The target is an HD domain-containing protein from Bacteroidota, or possibly one domain of it: MQLDDAGNFIIQRLKTELPGHLVYHNADHAKDVYDAAKHIAEAQGIAGEELTLLLTAAYYHDSGFLIKAEGHEEESCRIARETLPYYGYTRDEIAKICGMILATRLPQSPQNLLEEILADADLDNLGRDDFFIISERLFLESLYLGKAATKDEWNGQQINFMENHRYFTKSAINLRQAKKDANLGRIKVQV

The starting binder is a nanobody: EVQLVESGGGLVQAGGSLRLFCAASGFTVSSYLMAWLRQAPGKRREWVALIIKSGVTEYADSVKDRFTISRDNAKNTVSLQMNSLKPEDTAIYFCARVSSGEKPLWGQGTQVTVSS

Computed backbone of the complex, before any changes:
């Protein structure tokens, strides 16, 4: 499995081929999820081939935005099946990667530890100090796409989303739950 | 009855200190996220400080290192120690309780005025 080569390939595609108005769902988000997945995985004792599968899935999980926003997880899996064989990934390895990618679809429904780690990594920012900076990017993207019209509408959507979200892994709960609760509280007192 | 009552506001010179209190009745403050907000004349209400169930605290950048939120579970109160006060801190200060799936509960506010 040639993680670095596969990662460089898909990151360069995201940088060069995505629409400019995707200021959240872009290459920077893919790298952010990669870093979060690595951190959570190491805290969970994941190493070797399992770590490589997880980090590949992190790189690819939003690649379906190259095709469409709705159903992008299935398109991400299609891109993974088409491209990962050229980087030395087997059919069974790609199936595990696609399982993890599909676990990021909302509402999240991971079925094993690697899927739980990627699901938690995809929403790591909810429990971080940079939450409001990143949330502002997603708000601007949502305005452009016509999914939100006002900050008040956006805040209501974020409250509902964060109240229905939970972290799955012990490591993500320990790392992120306290700050997620604080971030949610800050939104709720502004509405 | 569930209620929040703020007190301790007043007039203070720049560089001075004040301590605000928020008395809760009908619920236990340690079971909720508790927050202080403020509203200056002609401005929107803004977040100042919060304390979550676990006791972790957070502060707005404008008050960091000058203000301290704390709670007294025996008295069922939340307080805001305000040091090195500036004219820009002049506002009505509100206490809030935050809970999942519900709108925040607000107090009536207490006036803080910082003169130069």
């Amino acid at each position: 499995m040639q993680l670095d080569d596969a990662g460089n390939f898909i990151i360069q595609r995201l940088k060069t081929e995505l629409p400019g108005h995707l200021v959240y769902h872009n290459a920077d988000h893919a790298k952010d999820v990669y870093d979060a997945a690595k951190h959570i995985a190491e805290a969970q004792g994941i190493a070797g081939e399992e770590l490589t599968l997880l980090l590949t899935a992190a790189y690819y999980h939003d690649s379906g935005f190259l095709i469409k926003a709705e159903g992008h997880e299935e398109e991400s899996c299609r891109i993974a099946r088409e491209t990962l064989p050229y980087y030395g990934y087997t059919r069974d390895e790609i199936a595990k990667i696609c399982g993890m990618i599909l676990a990021t679809r909302l509402p999240q429904s991971p079925q094993n530890l690697l899927e739980e780690i990627l699901a938690d990594a995809d929403l790591d920012n909810l429990g971080r100090d940079d939450f409001f900076i990143i949330s502002e990017r997603l708000f601007l993207e949502s305005l452009y796409l016509g999914k939100a019209a006002t900050k008040d509408e956006w805040n209501g959507q974020q409250i509902n989303f964060m109240e229905n979200h939970r972290y799955f892994t012990k490591s993500a709960i320990n790392l992120r739950q306290a700050k997620k609760d604080a971030n949610l509280g800050r939104i709720k007192v502004q509405v | 009855e569930v209620q929040l009552v703020e007190s301790g506001g007043g007039l203070v010179q720049a560089g001075g200190s004040l301590r605000l209190f928020c008395a809760a009745s009908g619920f236990t403050v340690s079971s909720y996220l508790m927050a202080w907000l403020r509203q200056a004349p002609g401005k929107r209400r803004e977040w100042v400080a919060l304390i979550i169930k676990s006791g972790v605290t957070e502060y707005a950048d404008s008050v960091k290192d000058r203000f301290t939120i704390s709670r007294d579970n025996a008295k069922n109160t939340v307080s805001l120690q305000m040091n090195s006060l500036k004219p820009e801190d002049t506002a009505i200060y509100f206490c809030a309780r935050v809970s999942s799936g519900e709108k925040p509960l607000w107090g009536q506010g207490t006036q803080v005025t910082v003169s130069s």

The site is a helical surface of the target. Ala178, Ala182, Gly185 and Val189 form a low, nonpolar strip, bordered by the charged Glu163, Lys179, Asp181, Arg186 and Lys188. The nanobody's CDR2 loop lies over the two alanines, its framework meets Arg186 and Val189, and CDR3 runs past Lys188 to Glu163. Numbering is sequential along each chain, and here all residues numbered above 150 belong to the target and the rest to the nanobody.

All structures and all gains or losses in binding are computed, with no measurement to confirm them. Each variant is made from, and compared with, the best design so far, called the reference.

The first variant combines I52S and V98I. In the starting design, Ile52 of CDR2 packs on Ala178 and Ala182, and Val98 of CDR3 rests against Lys188. Predicted affinity is far lower, and no reliable complex emerges. Serine probably leaves the alanines poorly covered, while isoleucine may crowd the helix.

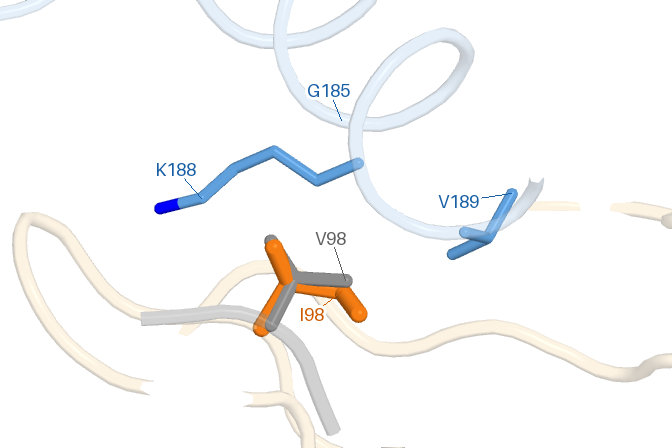
V98I near target Gly185, Lys188 and Val189, with the old side chain gray, the new one orange and target residues blue. In every panel, a dashed line is a polar contact in that particular model; only those that persist from model to model count as bonds in the text.

I52H replaces the same isoleucine over the alanines, and S99R replaces a serine that makes a backbone hydrogen bond to Lys188. The variant is a much poorer predicted binder, with no dependable pose. A polar ring may suit the alanines badly, and arginine brings positive charge near a lysine.

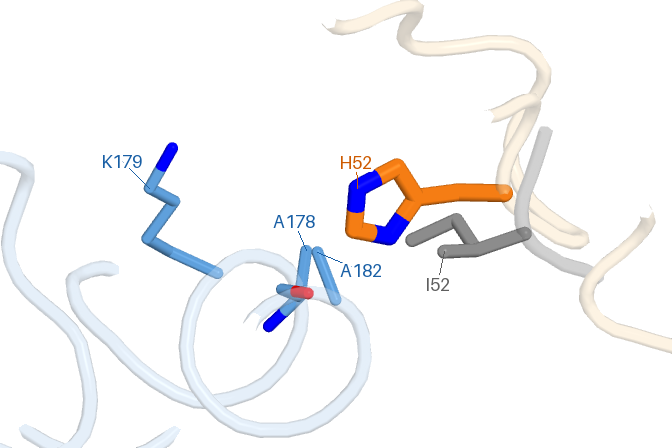
I52H beside target Ala178, Lys179 and Ala182.

L33I, A35G and V56N alter the fringe of the interface. Leu33 of CDR1 grazes Asp181, Ala182 and Gly185, Ala35 grazes Val189, and Val56 of CDR2 just reaches Ala178. The trio comes out far behind in the prediction and cannot be placed with confidence. Such light contacts do not explain the loss, though positions 33 and 35 may help support the nanobody's binding face.

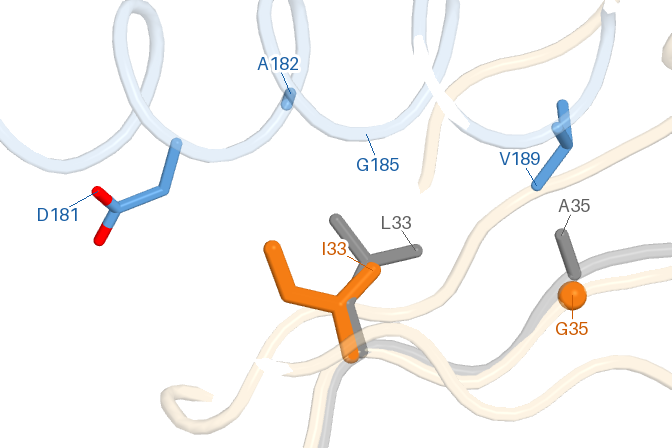
L33I and A35G facing target Asp181, Ala182, Gly185 and Val189.

In V56T, V98L and S100W, the residues replaced are the valine near Ala178, the valine on Lys188, and a serine that brushes Glu163 and Lys188. The variant scores far below the reference, and its position on the target is uncertain. Two larger side chains in CDR3 may be more than the space around Lys188 admits.

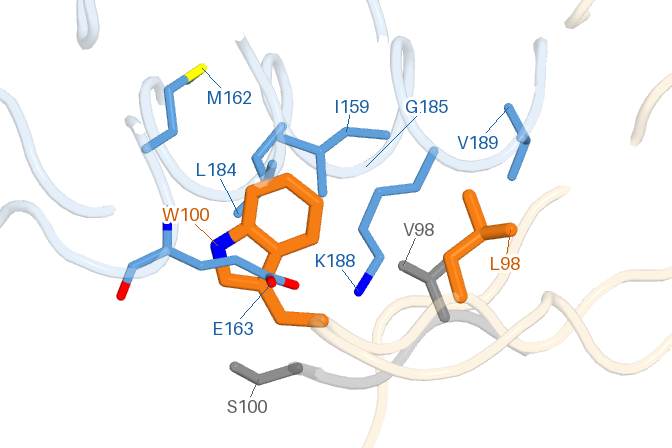
S100W and V98L, laid onto the reference pose, near target Glu163, Leu184, Lys188 and Val189.

L33F and V98I enlarge the residues near Gly185 and Lys188, while G101S adds a side chain to a glycine whose backbone hydrogen-bonds to Glu163. Predicted affinity falls steeply, without a credible pose. All three add bulk close to the target, so crowding is plausible. Glycine may also permit a loop shape that serine resists.

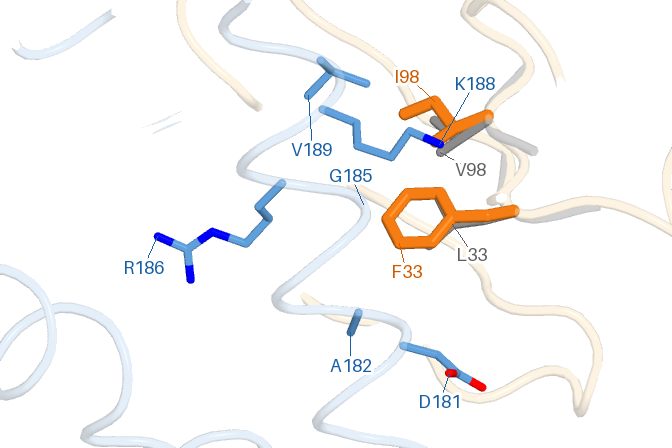
L33F and V98I, overlaid on the reference pose, near target Ala182, Gly185, Lys188 and Val189.

Another variant joins L33S, E58D and P104Q. Leu33 lightly touches the helix, Glu58 of CDR2 packs on Lys179 and forms a salt bridge with it, and Pro104 of CDR3 packs on Lys188. The result is a far poorer predicted binder with no settled placement. Aspartate keeps the charge but shortens the reach, and the other mutations trade nonpolar surface for polar groups.

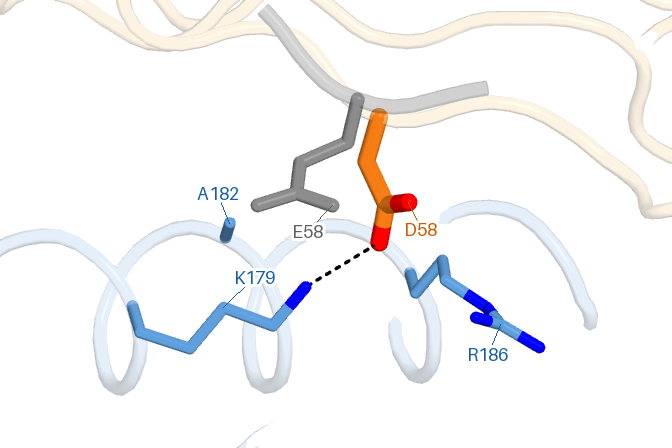
E58D beside target Lys179, Ala182 and Arg186.

I52V trims the residue over the alanines, A96D replaces an alanine at the edge of Val189, and S99D changes the serine bonded to Lys188. This combination scores far below the reference and yields no trustworthy complex. Burying a charge beside Val189 is a likely cost, although the three effects cannot be separated.

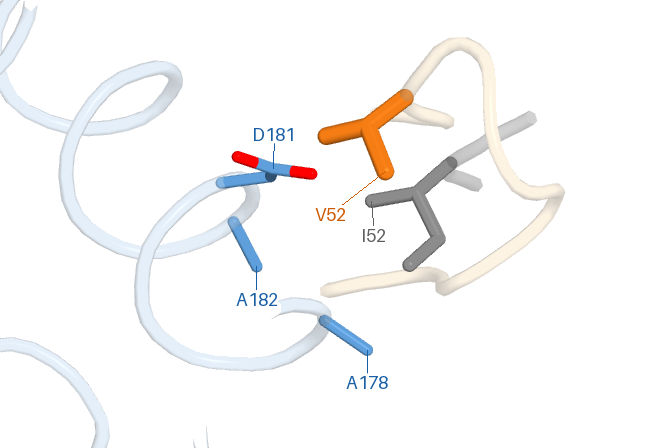
I52V over target Ala178, Asp181 and Ala182.

L50A shortens a CDR2 leucine that packs on Ala182 and Arg186. With it come S100L, at the light contact with Glu163 and Lys188, and P104Q, at the proline on Lys188. The variant comes out far behind in the prediction, its pose unresolved. Alanine may leave a gap mid-interface, and losing proline may loosen CDR3.

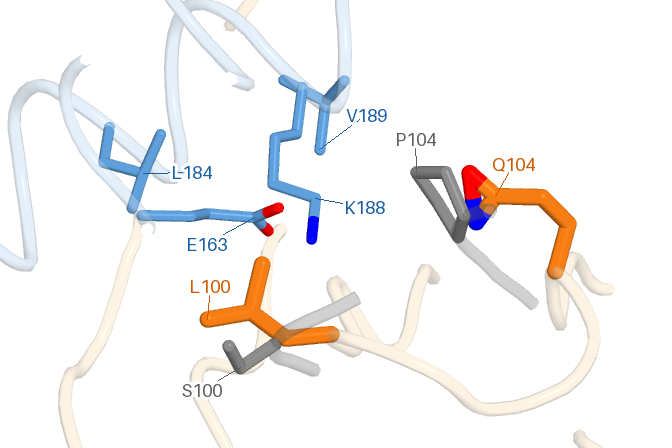
S100L and P104Q, laid onto the reference pose, near target Glu163, Leu184, Lys188 and Val189.

V56N and S100P change two residues that make only glancing contact, with Ala178 and with Glu163 and Lys188 respectively. Predicted affinity is higher, and this variant becomes the reference. Asn56 and Pro100 touch the same residues just as lightly, so contacts do not account for the gain. Proline may steady the loop, or asparagine may suit an exposed edge. V56N was evidently not enough on its own to explain the earlier loss with L33I and A35G.

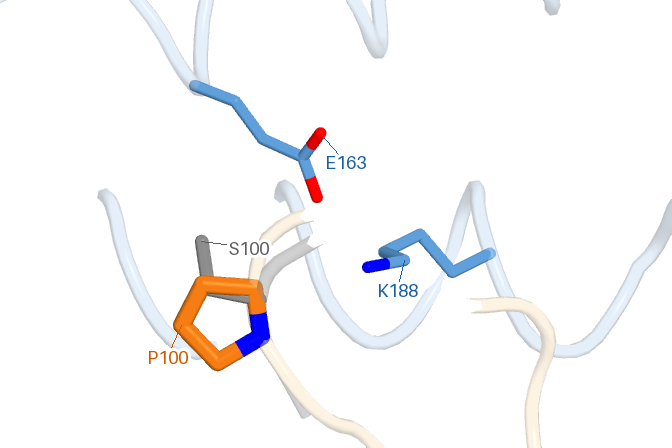
S100P beside target Glu163 and Lys188.

E58I removes the glutamate, which in this reference bridges to Lys179 and packs on both it and Ala182. G101K replaces the glycine bonded to Glu163. The pair is a much poorer predicted binder, and no convincing complex forms. Lysine might seem a natural partner for Glu163, but the loop may need glycine's flexibility or small size. The lost salt bridge could also contribute.

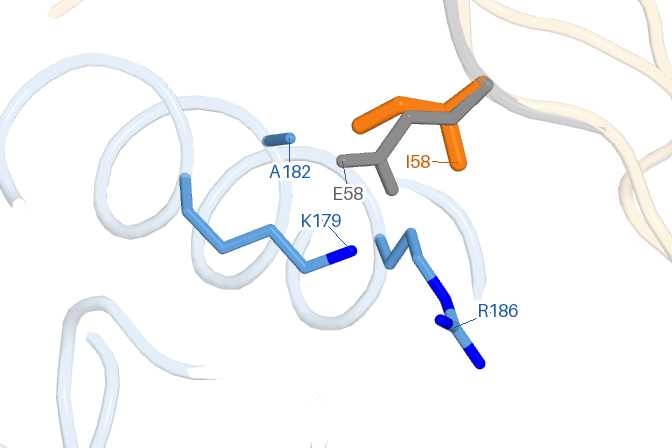
E58I, overlaid on the reference pose, beside target Lys179, Ala182 and Arg186.

S30R changes a CDR1 serine with no lasting target contact, while V98L and G101S alter the residues engaging Lys188 and Glu163. The variant scores far below the reference and has no reliable pose. Both CDR3 mutations have appeared in earlier large losses, which makes them likelier causes than Arg30.

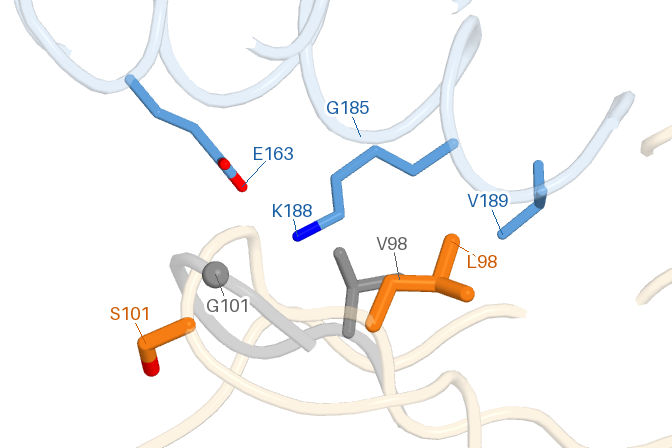
V98L and G101S, laid onto the reference pose, near target Glu163, Gly185, Lys188 and Val189.

S54G alters a CDR2 residue clear of the target, E58D shortens the glutamate on Lys179 and Ala182, and P100S restores serine near Glu163 and Lys188. Predicted affinity is lower. Asp58 keeps the salt bridge but loses the packing. Ser100 hydrogen-bonds to Glu163 and Ile52 gains contact with Asp181, yet Lys188 loses its backbone hydrogen bond with the nanobody's Glu102 and its packing with Pro104. The new contacts apparently do not repay those losses.

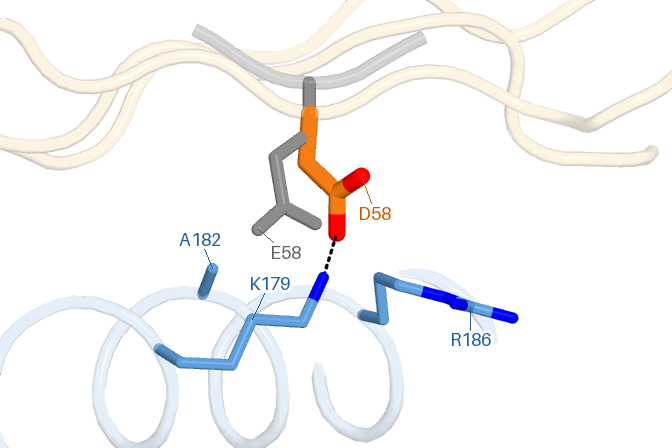
E58D next to target Lys179, Ala182 and Arg186.

S99Y and P100A change neighbors in CDR3: the serine bonded to Lys188 and the proline that skims Glu163 and Lys188. The variant comes out behind in the prediction. Tyr99 retains the backbone hydrogen bond, and Ala100 packs on Glu163, so the contacts offer no clear cause. The loop may simply be less rigid without proline.

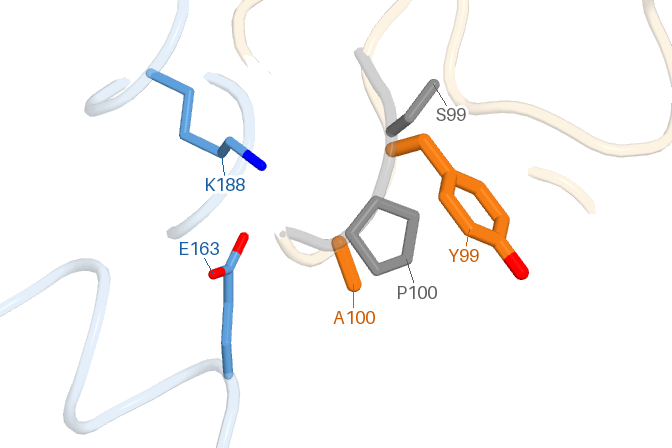
S99Y and P100A beside target Glu163 and Lys188.

L50Y puts a ring where leucine packs on Ala182 and Arg186. G101S and E102M change the residues that make backbone hydrogen bonds to Glu163 and Lys188. Predicted affinity drops sharply, and the nanobody cannot be confidently positioned. Tyrosine may be too large for this central spot, and the loss of Gly101 is again suspect.

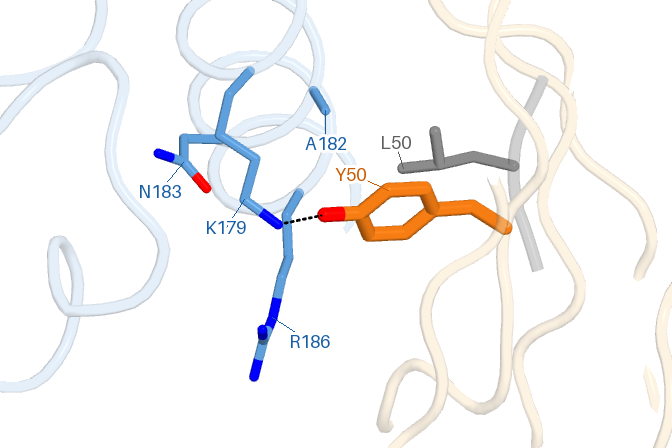
L50Y among target Lys179, Ala182, Asn183 and Arg186.

S31D, E58F and P100Q replace a CDR1 serine away from the target, the glutamate on Lys179 and Ala182, and the proline near Glu163 and Lys188. The variant is a better predicted binder, and all three mutations pass into the reference. Phe58 gives up the salt bridge but packs across Ala178, Lys179 and Ala182. Gln100 packs on Glu163 and hydrogen-bonds to its backbone, while Asp31 makes no steady contact. A ring plausibly covers alanine methyls and the lysine's carbon chain better than glutamate does, though the credit cannot be divided.

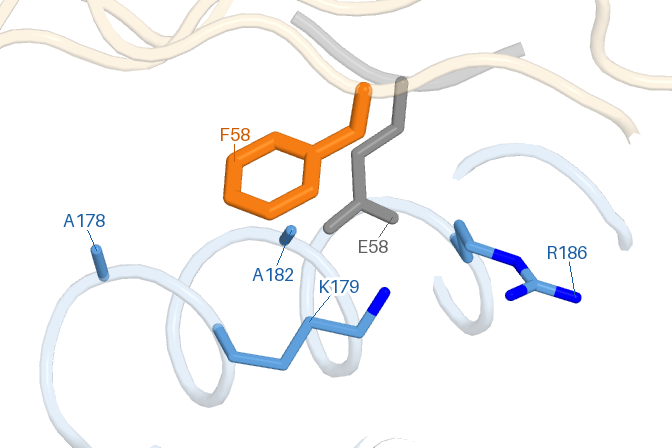
E58F against target Ala178, Lys179, Ala182 and Arg186.

V98I enlarges the valine on Lys188, and Q100S shortens the glutamine that grips Glu163. The pair scores far below the reference. Ile98 now touches Gly185 and Val189 as well as Lys188, but Glu102 loses its backbone bond to Lys188. Ser100 hydrogen-bonds to Glu163 without packing on it. The extra bulk may displace the loop, so that more contact at one position costs contact at another.

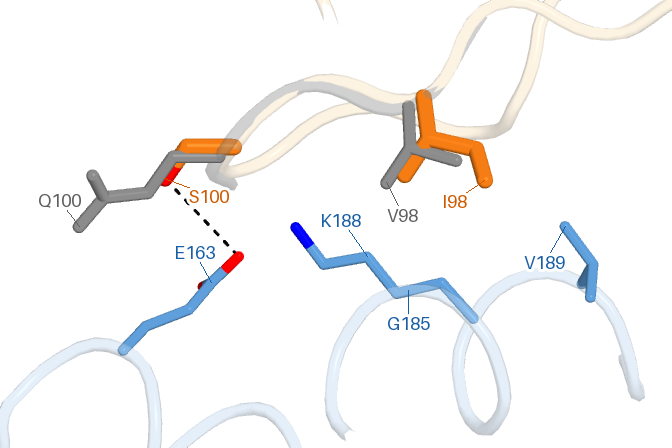
V98I and Q100S near target Glu163, Gly185, Lys188 and Val189.

I52V trims the isoleucine, which by now packs on Ala178, Asp181 and Ala182, and S54A changes a serine that stays off the target. Predicted affinity is higher, making this the new reference. Val52 keeps Asp181 and Ala182, Asn56 now packs on Ala178, and Ala54 remains out of contact. The smaller side chain may let CDR2 settle closer. The earlier loss involving I52V therefore more likely arose from the accompanying aspartates.

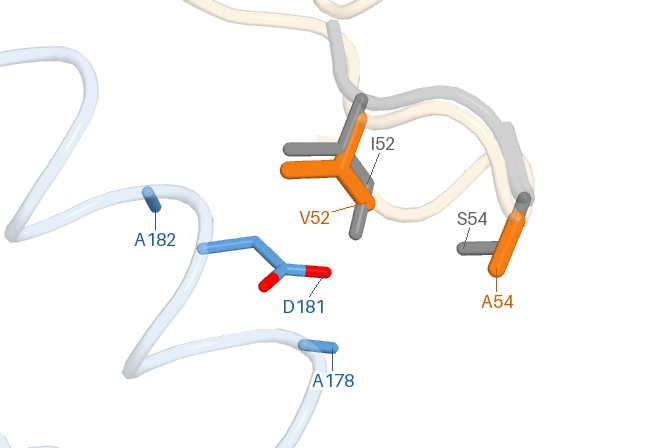
I52V and S54A near target Ala178, Asp181 and Ala182.

D31S changes a residue with no steady contact, F58D removes the ring from Ala178, Lys179 and Ala182, and Q100S removes the glutamine from Glu163. The variant comes out far behind in the prediction. Asp58 forms a salt bridge with Lys179 but lacks the ring's packing, and Ser100 only brushes Glu163 and Lys188. The ion pair apparently cannot make up for the contact lost at both ends of the site.

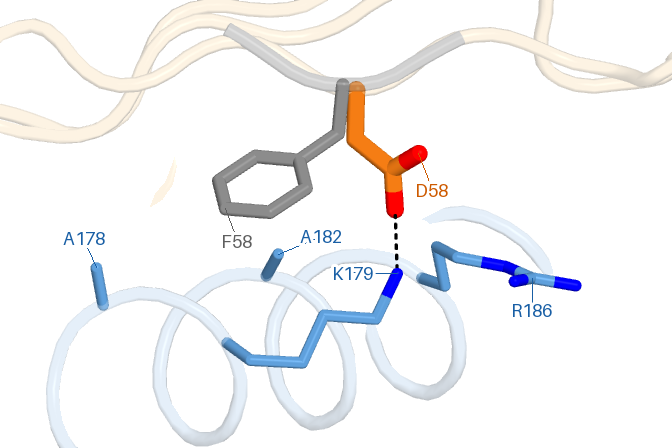
F58D beside target Ala178, Lys179, Ala182 and Arg186.

The best design overall is the variant that introduced I52V and S54A. It carries S31D, I52V, S54A, V56N, E58F and S100Q relative to the start, and is a far better predicted binder, with a confidently modelled interface.

Its sequence is: EVQLVESGGGLVQAGGSLRLFCAASGFTVSDYLMAWLRQAPGKRREWVALIVKAGNTFYADSVKDRFTISRDNAKNTVSLQMNSLKPEDTAIYFCARVSQGEKPLWGQGTQVTVSS

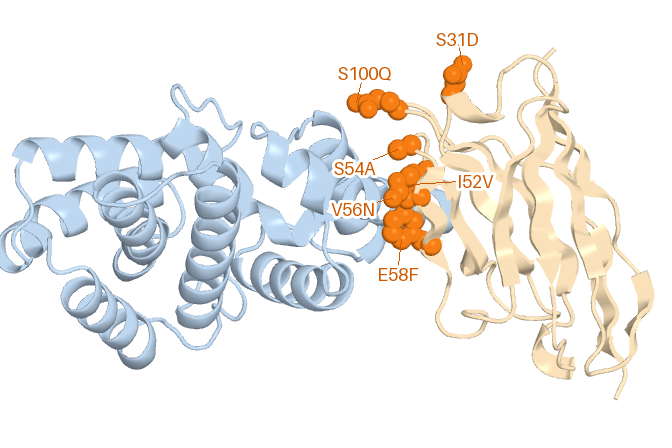
The whole final complex, with the target pale blue, the nanobody pale orange and the side chains that differ from the start as orange spheres.

On this target, the predictions favor close-fitting, mostly nonpolar cover for the helix. Phe58 spans Ala178, Lys179 and Ala182, Val52 sits on Asp181 and Ala182, and Asn56 meets Ala178. Leu50 and framework Trp47 pack on Arg186, while Leu37 and Trp106, never varied, meet Val189. In CDR3, the favored arrangement holds Lys188 with compact Val98 and Pro104 and with backbone hydrogen bonds from Ser99 and Glu102. Glu163 is held by the backbone of Gly101 and by glutamine at position 100, long enough both to pack and to hydrogen-bond.

The predictions disfavor enlarging Val98, replacing Gly101, Leu33, Leu50 or Pro104, and placing serine or histidine at 52, charge at 96 or 99, or aspartate at 58. Every mutation was tested in combination, so these are tendencies, best supported at positions 58, 98 and 101. Overall, the modelled site rewards packing and an undisturbed CDR3 backbone more than the pairing of charges.